# Mutating a nanobody against a T-cell receptor beta chain

The target is the mouse T-cell receptor beta chain V region 3H.25.

Target sequence: SKVIQTPRYLVKGQGQKAKMRCIPEKGHPVVFWYQQNKNNEFKFLINFQNQEVLQQIDMTEKRFSAECPSNSPCSLEIQSSEAGDSALYLCASSLFGTSDYTFGSGTRLLVIGKA

Starting nanobody, numbered sequentially rather than by an antibody scheme: QVQLVETGGGLVQPGGSLRLSCAASGFTLNNQPIGWARQVPGKGLEWVSRILSTGTTFYQDSVKGRFTISRDNAKSTVYLQMNSLKPEDTAVYYCAKEYRDGGSIYHLWGQGTQVTVSS

Here is the predicted structure of the unmutated complex.
Amino acid sequence: SKVIQTPRYLVKGQGQKAKMRCIPEKGHPVVFWYQQNKNNEFKFLINFQNQEVLQQIDMTEKRFSAECPSNSPCSLEIQSSEAGDSALYLCASSLFGTSDYTFGSGTRLLVIGKA
Amino acid sequence: QVQLVETGGGLVQPGGSLRLSCAASGFTLNNQPIGWARQVPGKGLEWVSRILSTGTTFYQDSVKGRFTISRDNAKSTVYLQMNSLKPEDTAVYYCAKEYRDGGSIYHLWGQGTQVTVSS
């Protein structure tokens, strides 16, 4: 088993919504989303325990929509894409209170100027 | 103030060795597991090795027998000894842990250290 992220690549114009999905590893109730910028810096965005948000940063709460439904993939959606959102978005999952966590391959988002 | 810092990367020939260090500040390692992950730029991450609070270690199959993870809790530092390096080990290496702050849980990452294995 492993974490599956789709799509691999996503290109959006400024102002467009950008939605990406994550299927956590089977049996992992905890899901994390990170943004990795062009300087390889990781920024935590949000995590879930089952269907409930445990923690998120202010930017995520204001600019993103995220969910982990019980019967469909977890999703992360940028409501209005900006150039600064261009990044690799990583999803990871884990068991409760353990170091057993697995990363997906990521969704590479490129935000380009207005079309 | 809570941070992880990786050092020890560099350029090495195939068959060579490097030791990476992951130093923590603002918290103590003895309560939390720490792992090493690696990433070829522009690609996804893969976990390489982990050490639990109990001292139990895990390794990805491709590095078993070549890499050794260890912890010095007095220095709040985790090490990755990498022997018999191969070109396919070339990557940015990050240390990371699951961090608890005020009851909230999230991953804490270092900034990464480049390892390049090339003739």

All structures and outcomes below are computed predictions, plausible but untested by experiment.

## Round 1: G103S/Y106L

G103S/Y106L is predicted to boost binding greatly and becomes the parent sequence. In the binder's CDR3 loop, Tyr106 lay against target Phe44 and Gln55. The pose now shifts, and Leu106 rests against target Tyr34 and Tyr101, its backbone hydrogen-bonding to Tyr34. Binder Ser103 makes only glancing contact, while its neighbour Ser104 gains a backbone hydrogen bond to target Tyr101. The reseated loop may explain the gain, but neither mutation can be credited alone.

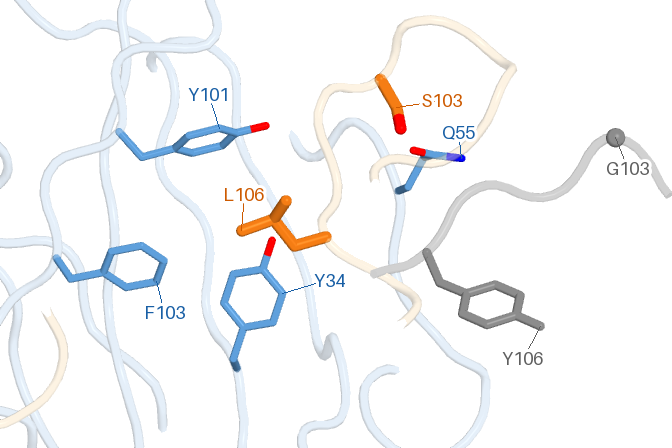
Y106L and G103S, with the old binder overlaid on the new pose, old side chains in gray, new ones in orange, and target Tyr34, Gln55, Tyr101 and Phe103 in blue. The close-ups each come from a single predicted structure, whose polar contacts are dashed; the text goes by what most predictions agree on, which may be fewer bonds.

## Round 2: E98I/L106F

Predicted affinity is far lower with E98I/L106F, so the parent sequence stays. Binder Phe106 keeps leucine's partners, and CDR3 residue 98 remains peripheral, but binder Ser104 loses its backbone bond to target Tyr101. The bulkier ring may displace the loop.

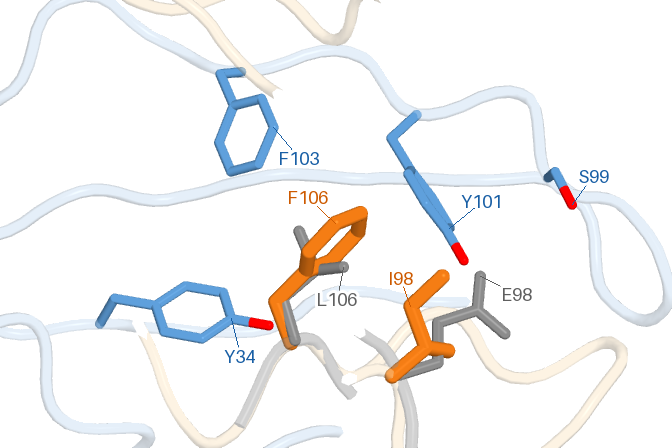
L106F and E98I beside target Tyr34, Ser99, Tyr101 and Phe103.

## Round 3: I105A/H107D

I105A/H107D ranks better and is carried forward. Binder Ile105 touched target Phe32, Phe44, Asn47 and Gln55; alanine keeps just the aromatic partners, plausibly a better match for a nonpolar group. Binder Asp107 grazes target Phe44, where histidine had no stable contact. Elsewhere, binder Arg50, Phe58 and Tyr99 gain contacts, so the benefit may be indirect.

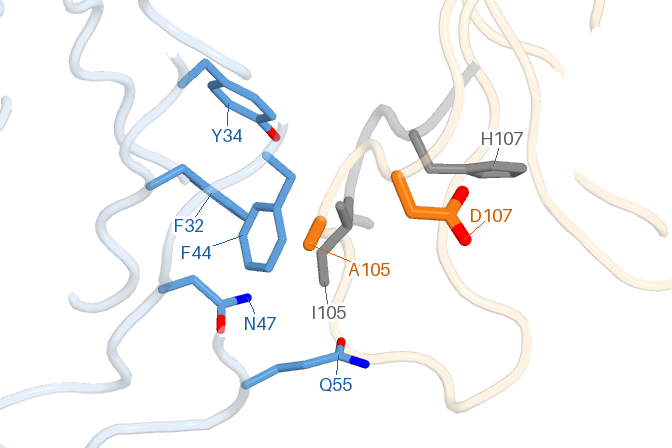
I105A and H107D with target Phe32, Tyr34, Phe44, Asn47 and Gln55.

## Round 4: R50L/D101Y

R50L/D101Y is predicted to diminish binding sharply and is dropped. In CDR2, Leu50 still touches target Ser99 but cannot replace arginine's hydrogen bond to the backbone of target Thr98. Binder residue 101 has no lasting contact before or after, so any part it plays is unexplained.

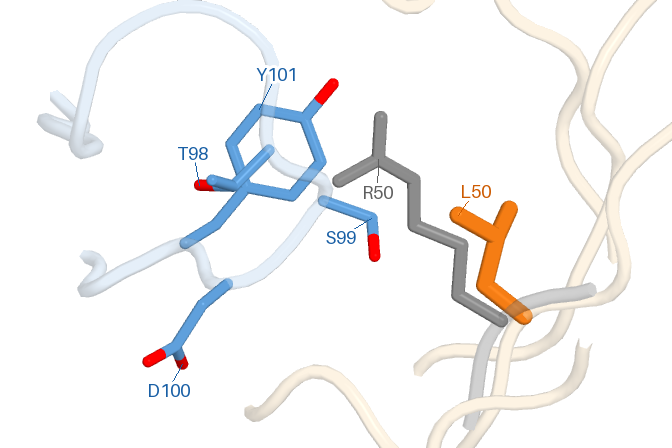
R50L beside target Thr98, Ser99, Asp100 and Tyr101.

## Round 5: E98V

E98V leaves predicted affinity about unchanged and is not kept. Binder Glu98 hydrogen-bonded to target Tyr101, whereas valine only brushes target Thr98. A new bond from binder Ser104 to target Asn47 may help offset the loss.

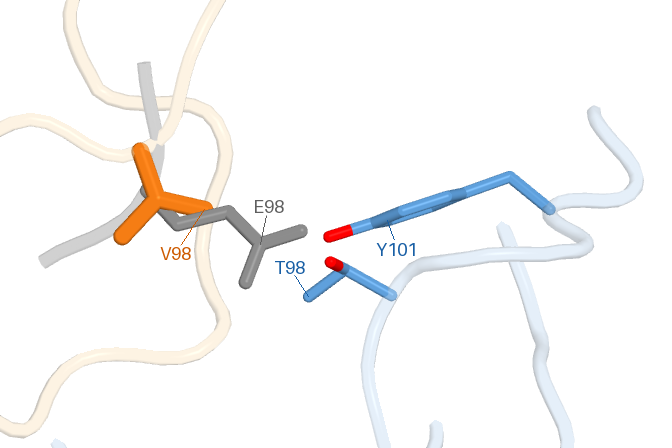
E98V with target Thr98 and Tyr101.

## Round 6: R50V

R50V ranks about level with the parent sequence, which stays. Valine lies against target Thr98 instead of bonding to its backbone. Binder Trp47, in the framework, picks up a hydrogen bond to that backbone, perhaps compensating for the missing arginine.

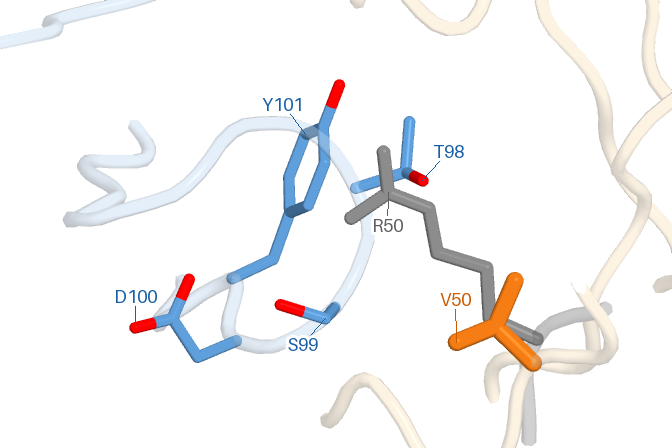
R50V near target Thr98, Ser99, Asp100 and Tyr101.

## Round 7: S103E/S104F

With S103E/S104F, predicted affinity is lower, and both serines stay. Binder Ser103 bonded to target Gln55, while Ser104 sat against target Phe32 and bonded through its backbone to target Tyr101. Their replacements merely skim the surface, and binder Leu106 loses its packing against that tyrosine. One or both may be too large for this stretch of loop.

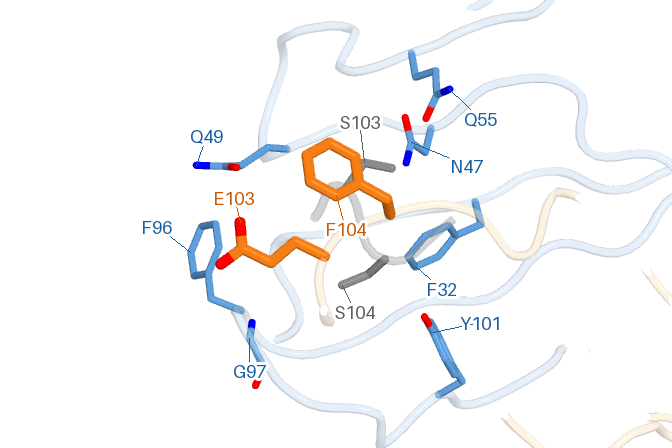
S104F and S103E among target residues including Phe32, Asn47, Gln55 and Tyr101.

## Round 8: S104N

S104N makes little difference to predicted binding and is set aside. Asparagine preserves serine's contacts with target Phe32 and Tyr101 and adds a hydrogen bond to target Ser94. Polar groups must shed water to form such bonds, which may cancel the benefit.

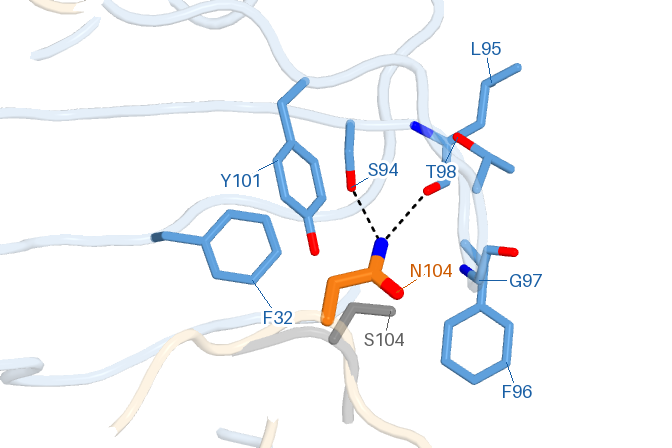
S104N with target residues including Phe32, Ser94 and Tyr101.

## Round 9: S104A/L106Q

S104A/L106Q ranks far worse and is discarded. Binder Ala104 retains the backbone bond to target Tyr101 but no longer packs against it. Binder Gln106 hydrogen-bonds to target Tyr34 and Tyr101 instead of packing against them. A polar amide is probably a poor substitute for leucine beside these rings, although the mutations are not separated here.

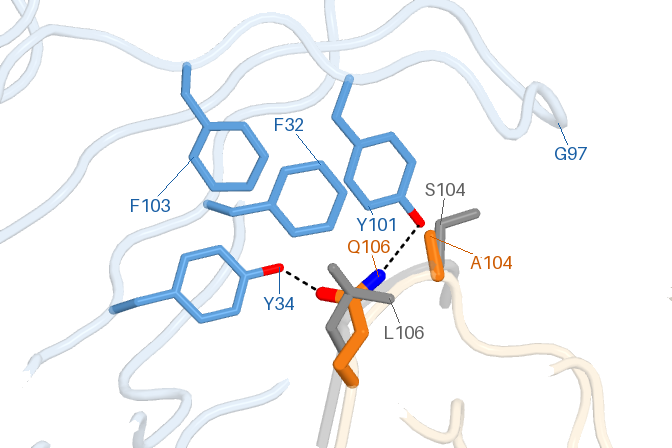
S104A and L106Q near target Phe32, Tyr34, Tyr101 and Phe103.

## Round 10: R50L

On its own, R50L is predicted to diminish binding, so arginine stays. Leucine touches target Thr98 and Ser99, but the bond to the Thr98 backbone is lost. Binder Trp47 does not step in as it does with valine, which may explain the difference. The steeper fall in round 4 suggests that D101Y adds a cost there.

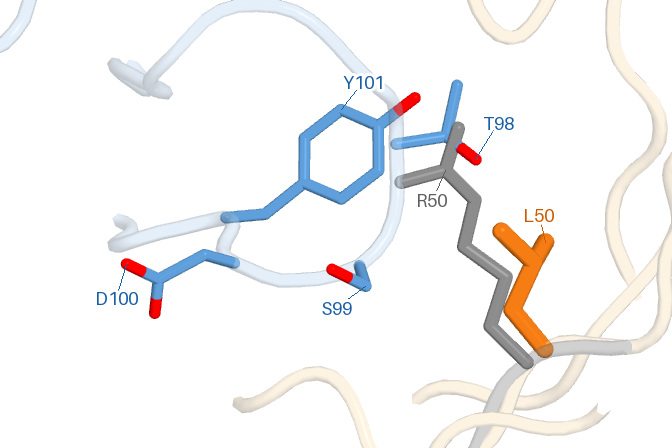
R50L with target Thr98, Ser99, Asp100 and Tyr101.

## Round 11: Y99F/S103T

Predicted affinity holds roughly steady with Y99F/S103T, and the parent sequence is retained. Binder Phe99 keeps tyrosine's contact with target Gln55 and adds target Phe44. Binder Thr103, which has a hydroxyl like serine, still bonds to Gln55. These conservative mutations appear to preserve the existing chemistry.

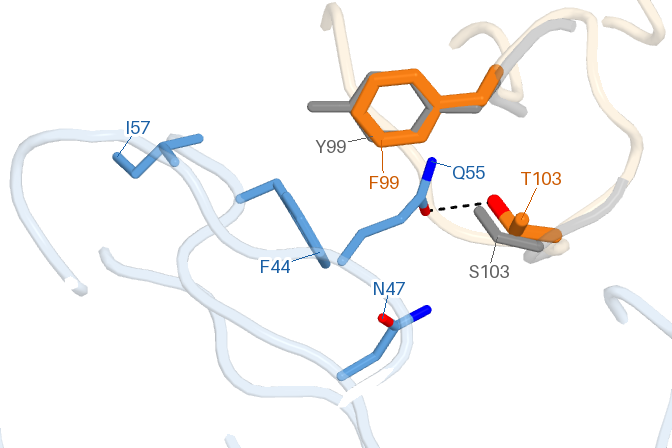
S103T and Y99F beside target Phe44, Asn47, Gln55 and Ile57.

## Round 12: F58Y/L106V

F58Y/L106V has far lower predicted affinity and is rejected. In CDR2, Tyr58 loosens the contact phenylalanine made with target Ser99. Binder Val106 holds on to target Tyr34 but loses target Tyr101, probably because it is too short to span both.

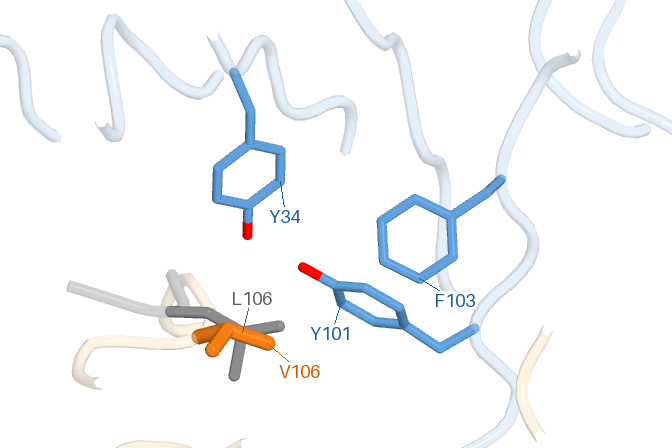
L106V with target Tyr34, Tyr101 and Phe103.

## Round 13: F58T

F58T is predicted to boost binding and joins the parent sequence. The binder trades a ring resting against target Ser99 for a light touch on target Asp100. A small hydroxyl-bearing residue may suit this polar loop better, though so faint a contact does not itself explain the gain.

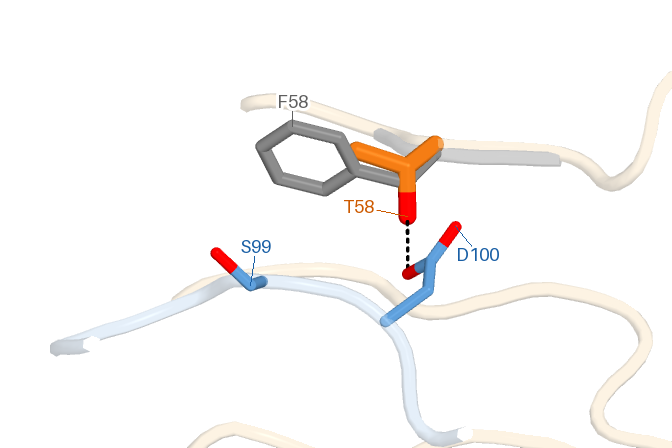
F58T beside target Ser99 and Asp100.

## Round 14: S103T/L106F

S103T/L106F ranks worse and is not adopted. Binder residue 103 loses its hydrogen bond to target Gln55, and Phe106 keeps its backbone bond to target Tyr34 but stops packing there. Since threonine keeps the Gln55 bond in round 11, the phenylalanine is the likelier source of disruption.

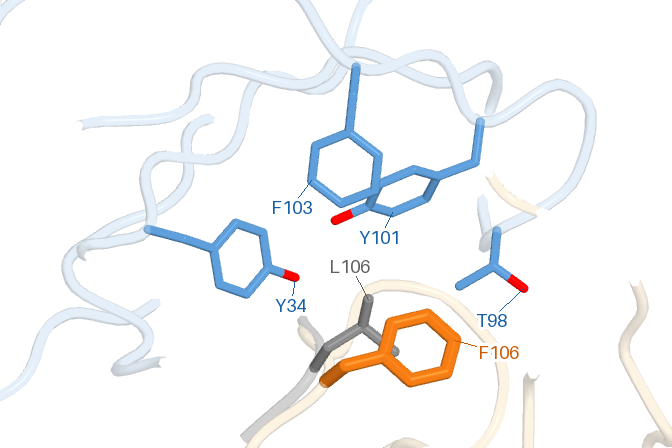
L106F near target Tyr34, Thr98, Tyr101 and Phe103.

## Round 15: Y99S

Predicted affinity is higher with Y99S, which is carried forward. Binder Tyr99 leaned on target Phe44 and Gln55; serine hydrogen-bonds to Gln55 instead. Binder Ser103 also gains hydrogen bonds to target Asn47 and contact with target Leu54. Removing the ring may let CDR3 settle against these strands.

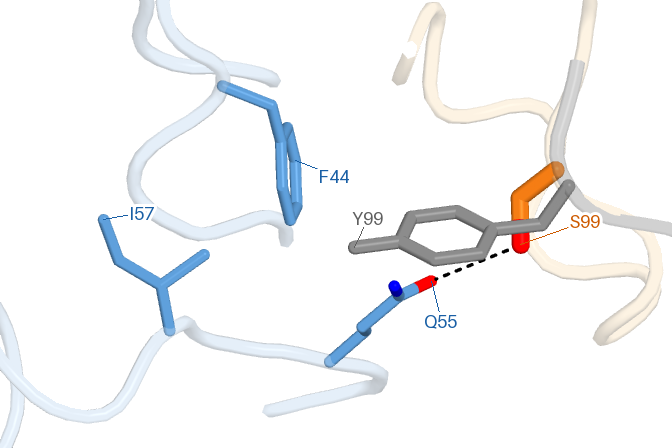
Y99S with target Phe44, Gln55 and Ile57.

## Round 16: E98Q/D101P

E98Q/D101P ranks about the same, leaving the parent sequence in place. Binder Gln98 loses glutamate's bond to target Tyr101, and binder Pro101 gives up a faint contact with target Gln55. A new salt bridge between binder Arg50 and target Asp100 may balance these losses and others at binder Ser103.

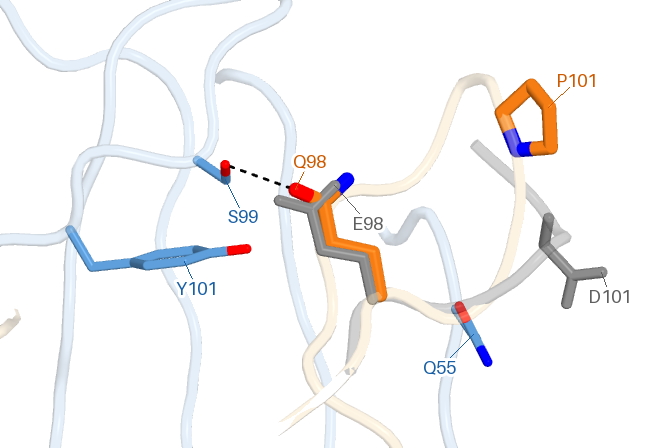
E98Q and D101P near target Gln55, Ser99 and Tyr101.

## Round 17: L106Y

L106Y, which restores the starting residue, is predicted to diminish binding, so leucine stays. Tyrosine makes the same contacts with target Tyr34 and Tyr101, yet binder Ser103 loses a bond to target Asn47 and its contact with Leu54. The cost of fitting a larger ring seems to be paid elsewhere in the loop.

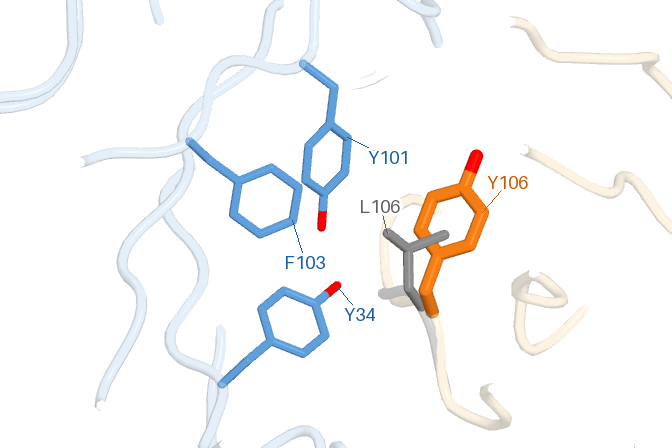
L106Y beside target Tyr34, Tyr101 and Phe103.

## Round 18: A105L/L106M

A105L/L106M ranks far worse and is dropped. Binder Leu105 adds target Phe32 and Tyr34 to alanine's contact with Phe44, but binder Met106 loses target Tyr101. Binder Trp47, Arg50 and Ser99 also lose hydrogen bonds, though binder Asp101 gains one. Extra local packing apparently cannot repay the wider disturbance.

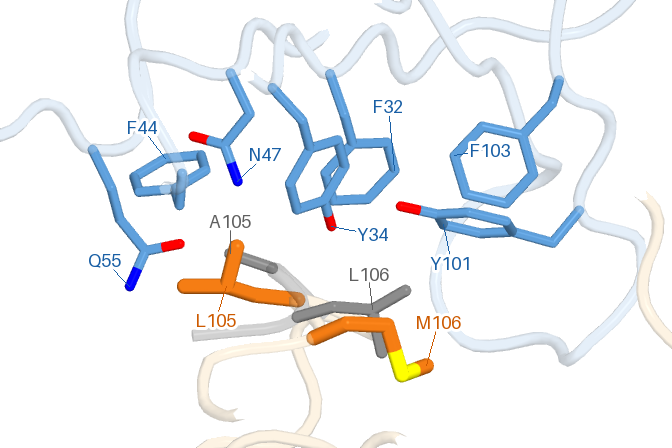
A105L and L106M among target residues including Phe32, Tyr34, Phe44 and Tyr101.

## Round 19: S104A

S104A leaves predicted binding essentially unchanged and is not kept. Like serine, alanine touches target Phe32 and bonds through its backbone to target Tyr101, so the hydroxyl seems dispensable. This points to L106Q as the main liability in round 9, although the parent sequence differs.

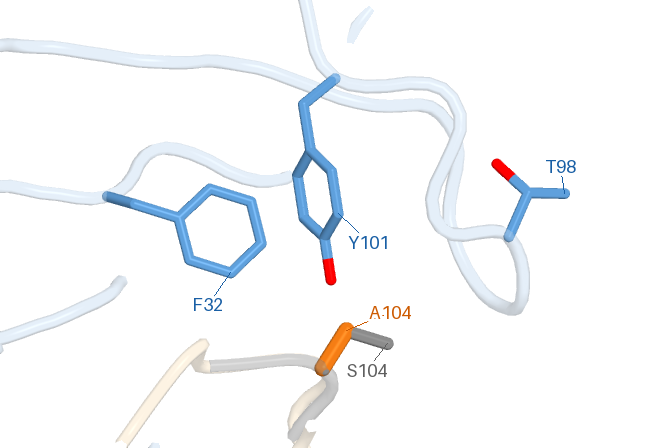
S104A with target Phe32, Thr98 and Tyr101.

## The final design

The best design is the one from round 15, carrying F58T/Y99S/G103S/I105A/Y106L/H107D. It ranks far better than the starting nanobody, and its interface is modelled with confidence.

Final sequence: QVQLVETGGGLVQPGGSLRLSCAASGFTLNNQPIGWARQVPGKGLEWVSRILSTGTTTYQDSVKGRFTISRDNAKSTVYLQMNSLKPEDTAVYYCAKESRDGSSALDLWGQGTQVTVSS

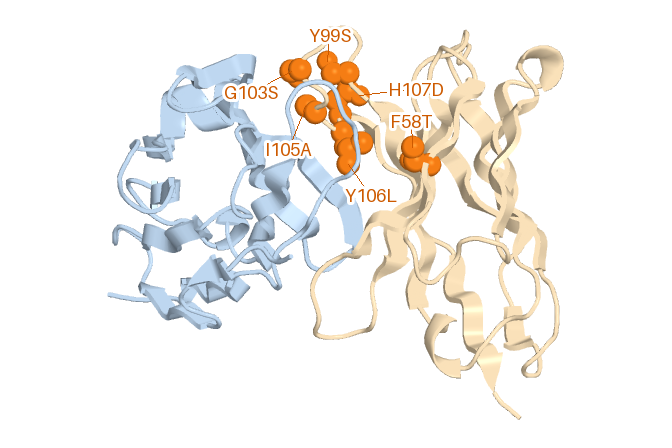
The final complex, with the target in pale blue, the binder in pale orange and side chains that differ from the start as orange spheres.

## What this target wants from a binder

The predictions favor leucine at binder position 106, spanning target Tyr34 and Tyr101. Tyrosine there ranks worse, as does every paired mutation containing phenylalanine, valine, methionine or glutamine at that position.

Around it, they favor small CDR3 residues: Ser99 and Ser103 to hydrogen-bond with target Gln55, Ser103 also reaching target Asn47, and Ala105 against target Phe44. Binder position 104 bonds through its backbone and accepts serine, alanine or asparagine.

In CDR2, the favored residues are polar, with Thr58 bonding to target Asp100 and Arg50 to target Ser99 in the final model. Valine is tolerated at position 50, while leucine ranks worse. The unmutated framework supplies further support: binder Gln39 and Tyr94 bond to target Gln36, Leu45 and Trp109 cover target Phe42 and Phe103, and Trp47 lies against target Tyr101.

The predictions argue against adding bulk across binder positions 103 to 106 and against trading leucine's packing for polar bonds. An added contact is no guarantee of higher predicted affinity, especially when others are lost to make room.